# Fitting a minibinder to a Sphingomonas SixA phosphatase

The chemical problem at this site was to satisfy two kinds of surface at once. The target, a SixA phosphatase family protein from Sphingomonas, offered a polar pocket lined with arginines and histidines next to a loop carrying a tryptophan. Charged groups are costly to bury without well-placed partners, while an aromatic ring needs close-fitting neighbours.

Target sequence: MKRLAVLRHAKSDWGDAQIDDHNRPLNERGWKAARCMGRELKQRGIKFDLVLASTAARVRETLDGLREKYDFGSAPIQFEPLMYTAGEAELLSLVRDLPESVHAPLLVGHNPGLEQLVKNLTRDDGRGLRGRIAHKYPTAAFALVELPAHRWADVESGSGELVELILPKDLD

Starting binder, 67 residues: MTALEWQFRDLIDELADDPGPNPAELKYVISALKELQDDPRVSPERREYYERLYRRFVERLEEAERR

All structures here were predicted, and each mutation's effect was inferred from a computed assessment of the interface, not measured. Mutations always refer to the binder, and each mutant was made from and compared with the best design so far, called the parent sequence.

## Helix 1 and the target's tryptophan loop

The binder with Leu11Ala was predicted to outbind the parent sequence, here the starting design. Both side chains lay against target Trp14 from helix 1, so a methyl group sufficed to keep that contact, although binder Glu14 stopped resting against target Lys11. The smaller residue may have let the helix settle more comfortably beside the ring. Ala11 was carried forward.

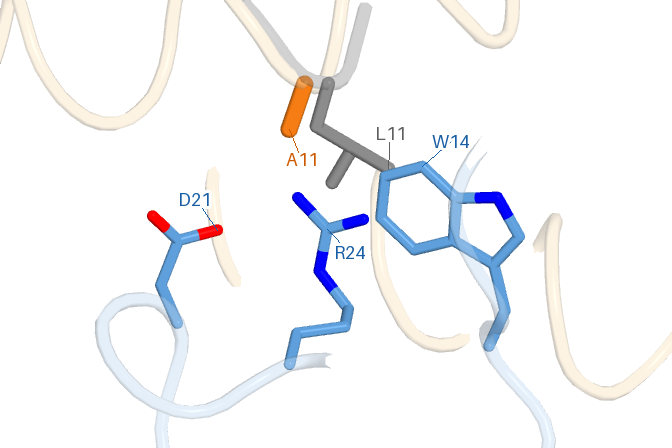
Leu11Ala near target Trp14, Asp21 and Arg24, with the old side chain gray, the new one orange and target residues blue. Throughout, dashed lines are the polar contacts of just the one model drawn; a bond that most other predictions lack is treated as absent in the text.

The Asp10Trp + Glu14Val + Leu15Ile + Glu25His mutant was modelled as a far weaker binder than the parent sequence, with no reliable placement. Binder Asp10 had formed salt bridges with target Arg8 and Arg58, while Glu14 had hydrogen-bonded to target Ser12 and paired with target Arg24. Tryptophan and valine could not reproduce that chemistry. Binder Leu15 and Glu25 had both touched target Trp14, so the blame could not be localized.

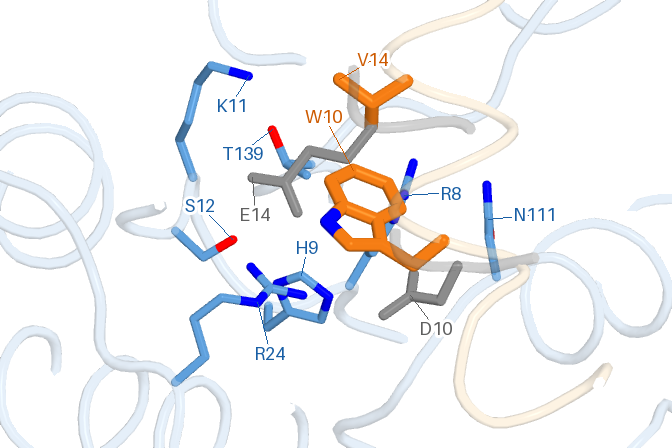
Asp10Trp and Glu14Val laid onto the earlier pose, near target Arg8, His9, Ser12 and Arg24.

Predicted affinity after Ala11Ile + Glu14Asp + Asp17Glu + Glu25Asn was reduced, and the pose became uncertain. Both acid swaps preserved charge but altered reach, at binder position 14 toward target Ser12 and at loop position 17 toward target Lys136. The other mutations changed residues touching target Trp14. Any of these could have spoiled the fit.

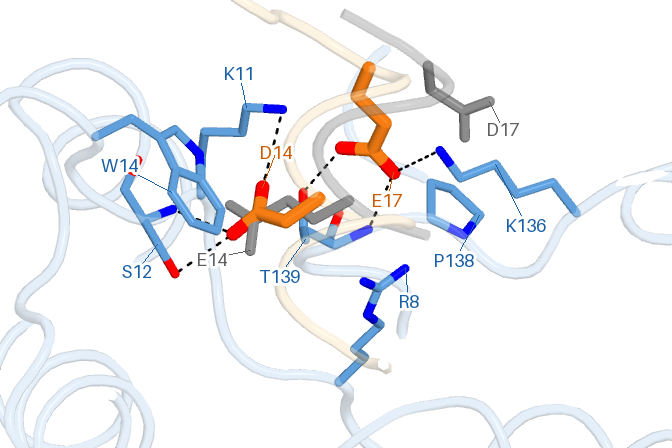
Glu14Asp and Asp17Glu near target Lys11, Ser12, Trp14 and Lys136.

If tested, Asp13Gln + Leu15Trp + Glu25Phe + Tyr28Arg would be expected to finish far behind the parent sequence. Binder Asp13 had formed salt bridges with target Arg8 and Lys136, which neutral glutamine could not do. The other positions all bordered target Trp14, where bulky replacements may have crowded the ring, but no dependable complex emerged to check this.

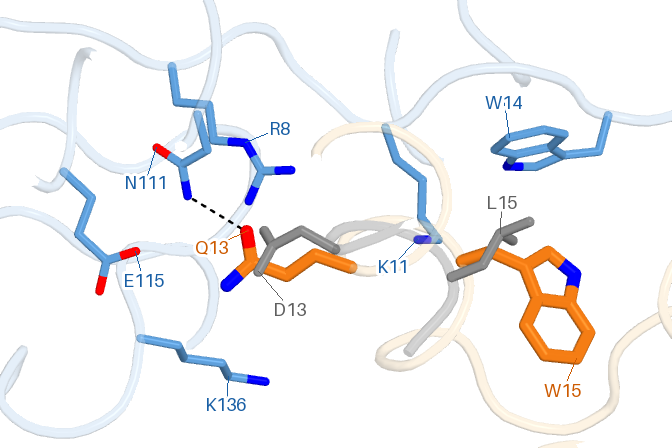
Asp13Gln and Leu15Trp near target Arg8, Trp14, Asn111 and Lys136.

## The basic pocket and its flanks

For Asp10Leu, the computed verdict was strongly destabilizing for binding, with no trustworthy pose. Besides its salt bridges, binder Asp10 had hydrogen-bonded to target His9, His110 and the Asn111 backbone. Leucine presumably pushed hydrocarbon bulk into this polar pocket while offering nothing to its hydrogen-bond donors.

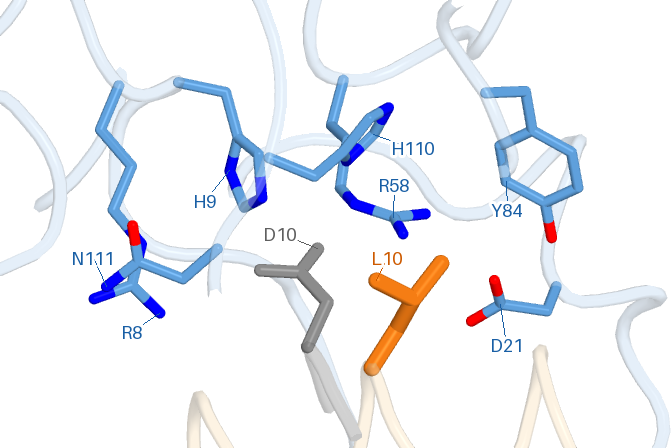
Asp10Leu near target Arg8, His9, Arg58 and His110.

The binder with Gln7Asn + Glu25Ser was predicted to underperform the parent sequence and could not be placed with confidence. Binder Gln7, in helix 1, had leaned on target Tyr84, and Glu25, in helix 2, on target Trp14. Both replacements were shorter and may have fallen short of those rings.

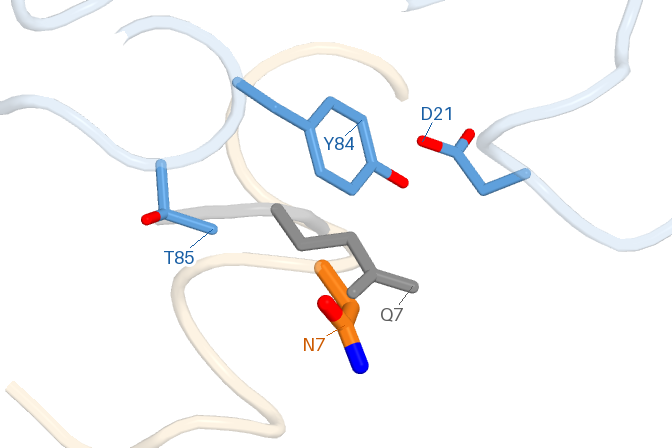
Gln7Asn near target Asp21, Tyr84 and Thr85.

The Leu15Met mutant was a weaker binder than the parent sequence in the prediction, and its position on the target was unresolved. Binder Leu15 had rested against target Trp14. Methionine is similarly hydrophobic but unbranched and more flexible, which suggested that shape mattered here as well as greasiness.

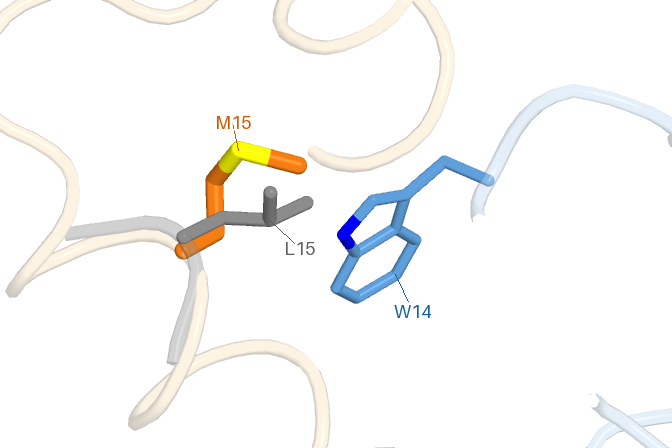
Leu15Met beside target Trp14.

Computed affinity after Gln7Arg + Glu25Asp fell, again without a credible pose. Arginine replaced the binder's neutral contact with target Tyr84 by a long cation near an already basic pocket. Aspartate kept the charge at position 25 but shortened the side chain that had met target Trp14. Their effects could not be separated.

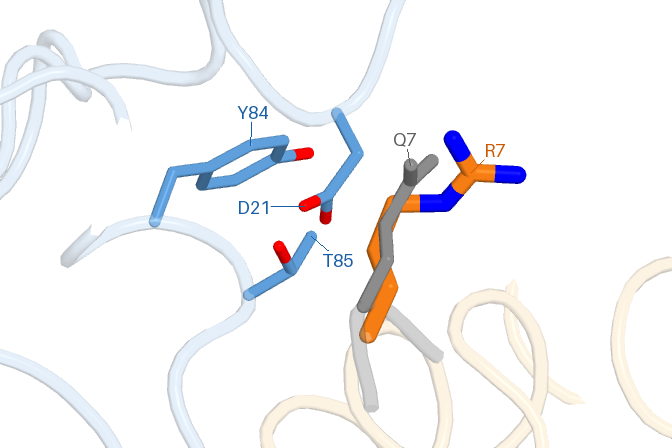
Gln7Arg near target Asp21, Tyr84 and Thr85.

In a test, Arg9Tyr + Asp10Gly + Pro21Ala + Ala32Gly should, by prediction, come out far ahead of the parent sequence. Binder Tyr9 lay against target Asn111 and Pro112, whereas arginine had reached only the proline. Gly10 gave up the aspartate's whole polar network and merely grazed target Trp14. Binder positions 21, in the loop, and 32, in helix 2, had no persistent target contact before or after.

Elsewhere, binder Glu14 gained a backbone hydrogen bond with target Lys11 and Asp18 a salt bridge with target Arg29, while Trp6 and Asp17 lost some packing. Perhaps burying Asp10 had cost much of what its bonds repaid, and glycine avoided both that cost and leucine's bulk. No single mutation could take the credit, and all four were carried forward.

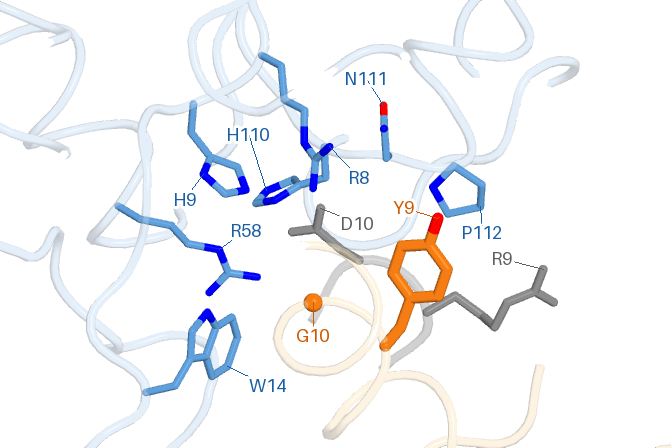
Asp10Gly and Arg9Tyr near target Arg8, His110, Asn111 and Pro112.

The model judged Tyr9His + Gly10Ile + Asp13Glu + Gly20Asp strongly unfavorable for binding. Binder His9 lost the tyrosine's contacts, and Glu13 traded the salt bridge with target Arg8 for one with Lys136 while approaching the like-charged target Glu115. Ile10 newly met target Trp14 and Asp21, and loop residue Asp20 made a backbone hydrogen bond with target Arg29. These additions evidently did not offset the losses, which included binder Glu14's bond to target Lys11.

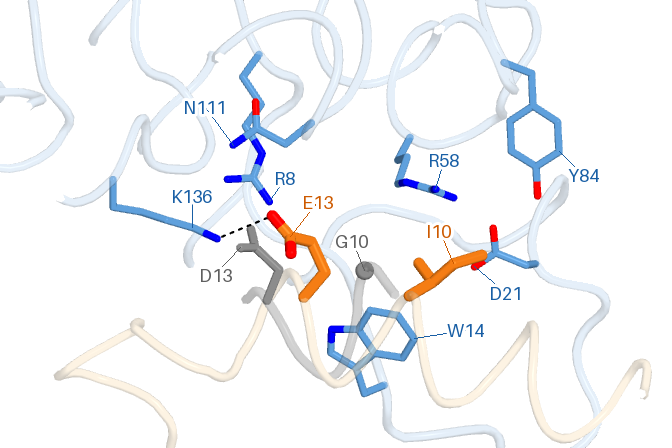
Asp13Glu and Gly10Ile near target Arg8, Trp14, Asp21 and Lys136.

## Helix 2, the connecting loop and the interface rim

The binder with Glu25Asn was predicted to fall far short of the parent sequence. Binder Glu25 had lain against target Trp14, despite sitting near the like-charged target Asp13. Asparagine removed that repulsion but kept no stable contact, and the pose shifted. Hydrogen bonds from binder Glu14 to target Lys11 and from binder Tyr28 to target Arg24 disappeared too, suggesting that glutamate helped position the whole binder.

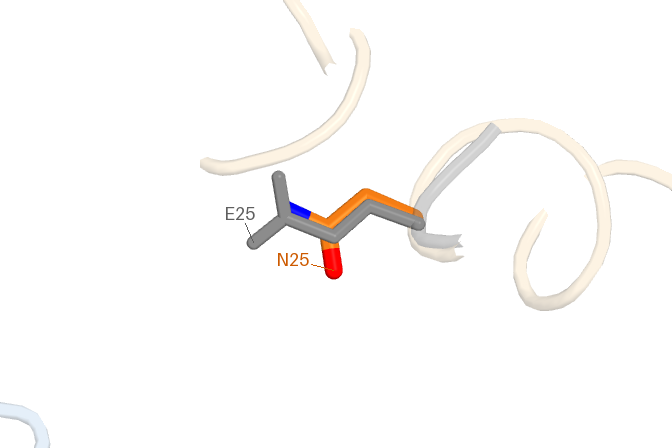
Glu25Asn with the old binder laid onto the new pose, where no target residue is close enough to be drawn.

The Ala11Met + Asp13Gln + Glu14Gly + Leu15Ile mutant was computed to bind far more weakly than the parent sequence, with no settled pose. Glycine removed the binder side chain that had hydrogen-bonded to target Ser12 and Trp14, and glutamine removed the charge facing target Arg8. Positions 11 and 15 also changed shape beside the tryptophan, so several causes were plausible.

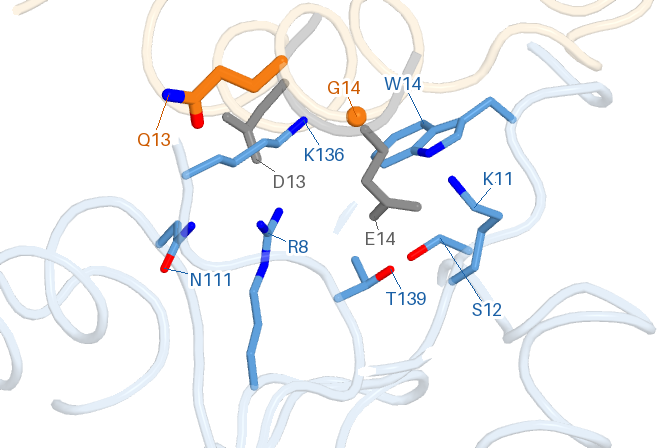
Glu14Gly and Asp13Gln laid onto the earlier pose, near target Arg8, Ser12, Trp14 and Lys136.

Predicted affinity after Asp17Glu + Tyr49Glu improved. Binder position 17 actually lost its salt bridge with target Lys136, and position 49, in helix 3, had no lasting target contact either way. Binder Trp6 gained a hydrogen bond to target Tyr84, and Asp18 came to rest against target Lys11. The mutated residues' own contacts did not explain the gain, which may have been indirect. Both mutations were kept.

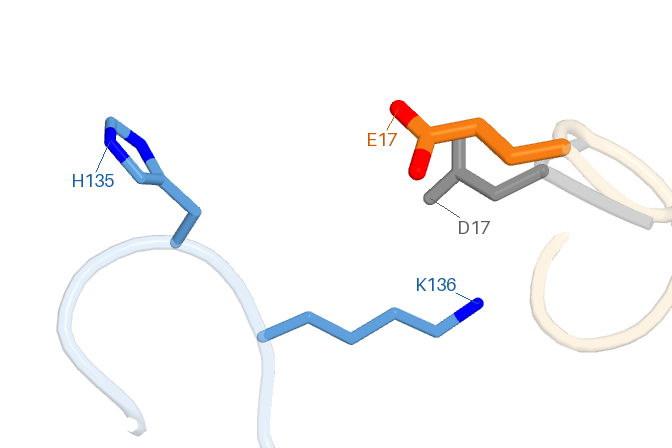
Asp17Glu near target His135 and Lys136.

## Both helices along the target's loop

If tested, Gln7Leu + Leu15Phe would be expected to trail the parent sequence by a wide margin. Binder position 7 went from brushing target Asp21 to brushing Trp14, and Phe15 added contact with target Lys11 while keeping Trp14. However, binder Trp6 lost its hold on target Tyr84, Met1 left target Pro112, and Asp13 neared target Glu115. New contacts from Trp6 to target Pro112 and from Asp13 to target Asn111 apparently could not compensate.

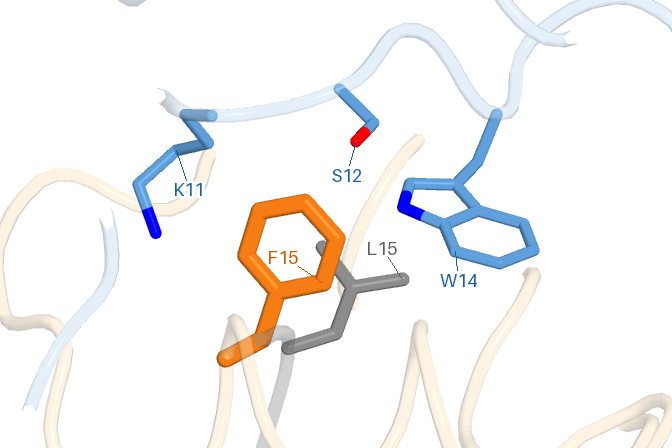
Leu15Phe near target Lys11, Ser12 and Trp14.

For Asp13Tyr + Glu14Gln + Asp18His + Glu25Asp, the prediction was a large loss of binding and an undetermined pose. The mutant removed binder acids that had paired with target Arg8, Lys11 and Arg29, and altered Glu14's hydrogen-bonding group. It also shortened Glu25, which by then hydrogen-bonded to the target Trp14 backbone. Lost charge complementarity was a likely contributor.

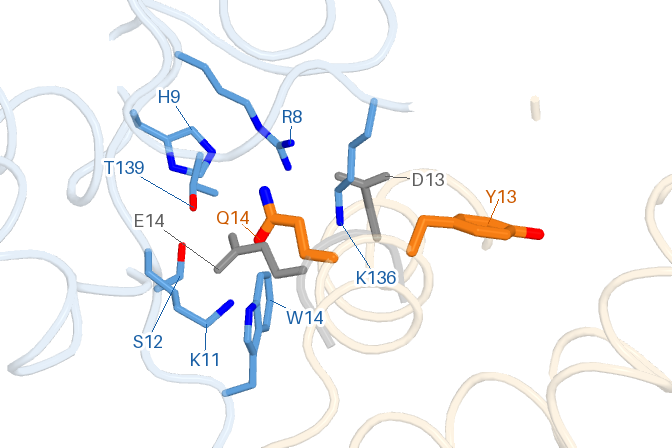
Glu14Gln and Asp13Tyr laid onto the earlier pose, near target Arg8, Lys11, Ser12 and Trp14.

The binder with Leu15Phe + Glu25Asn was predicted to underperform the parent sequence badly. Phe15 still met target Trp14, but Asn25 only skimmed it and lost the hydrogen bond to its backbone. Binder Asp18 also lost its packing against target Lys11. The result echoed Glu25Asn alone, leaving phenylalanine's share unknown.

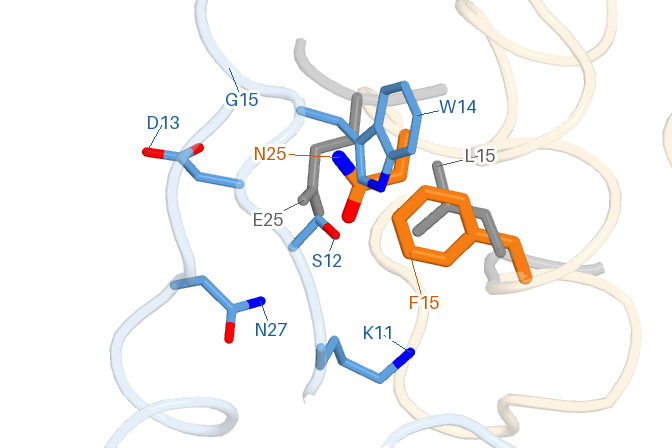
Glu25Asn and Leu15Phe near target Lys11, Asp13, Trp14 and Gly15.

The Tyr9Arg + Ala11Phe + Asp13Gln + Asp18Glu mutant was modelled as much weaker than the parent sequence and had no convincing pose. It removed the binder's ring from target Asn111 and Pro112, added bulk beside target Trp14, neutralized the partner of target Arg8, and lengthened the acid serving target Lys11 and Arg29. Each was a possible liability.

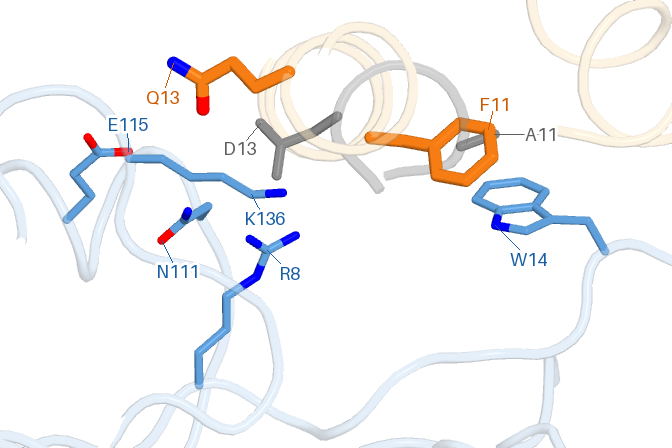
Asp13Gln and Ala11Phe near target Arg8, Trp14, Asn111 and Lys136.

Computed affinity after Ala11Leu + Asp13Ser + Glu14Asn + Glu25Gln dropped sharply, and the placement was unreliable. Restoring leucine reversed the earlier gain at binder position 11. The other replacements stayed polar but lost their charge, hinting that polarity alone was insufficient against target Arg8, Ser12 and Trp14.

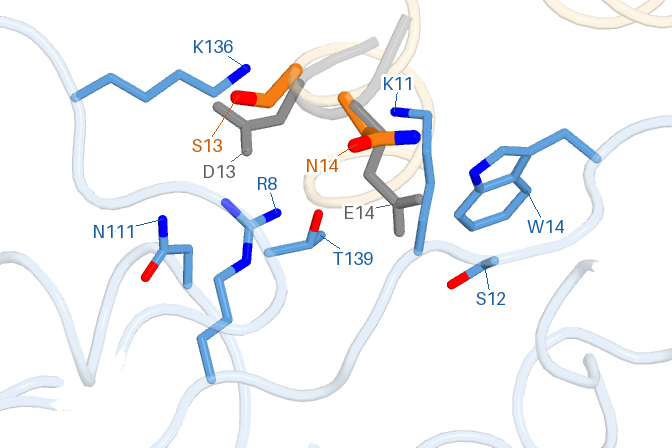
Glu14Asn and Asp13Ser laid onto the earlier pose, near target Arg8, Ser12, Trp14 and Lys136.

If tested, Lys27Arg would be expected to come out about level with the parent sequence. Neither side chain at this helix 2 position engaged the target consistently, and the swap preserved charge, so little effect made sense. Lys27 was retained.

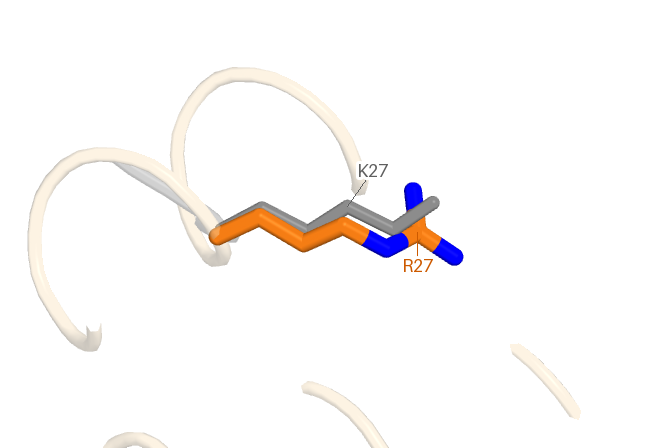
Lys27Arg, with no target residue close enough to be drawn.

## What the site asks of a binder

The best design carried Arg9Tyr + Asp10Gly + Leu11Ala + Asp17Glu + Pro21Ala + Ala32Gly + Tyr49Glu. It was predicted to bind far better than the starting design, with a confidently modelled interface.

Final binder: MTALEWQFYGAIDELAEDPGANPAELKYVISGLKELQDDPRVSPERREEYERLYRRFVERLEEAERR

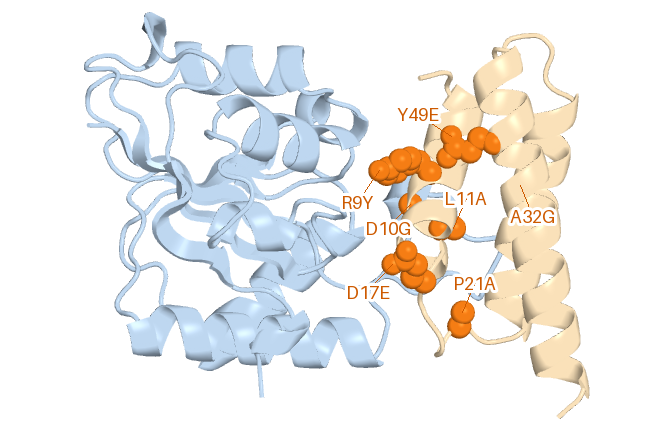
The final complex, with the target pale blue, the binder pale orange and side chains differing from the start shown as orange spheres.

The predictions favored a close fit around target Trp14, supplied by a small binder Ala11, a branched Leu15, a long acidic Glu25 and an aromatic Tyr28. Single mutations supported the first three. Along helix 1, binder Trp6 covered target Tyr84, Thr85 and His110, while Tyr9 covered target Asn111 and Pro112.

The favored designs also kept acids with matching partners: binder Asp13 for target Arg8, Glu14 for hydrogen bonds along the target Lys11 to Trp14 loop, and Asp18 for target Lys11 and Arg29. These were only changed in combination, so their individual importance remained uncertain. Not every salt bridge was needed, since the best design did without those at binder positions 10 and 17.

Overall, the predictions favored keeping binder position 10 free of hydrophobic bulk, position 11 small and Leu15 in place, and avoiding shorter or neutral replacements for the acids at 13, 14 and 25.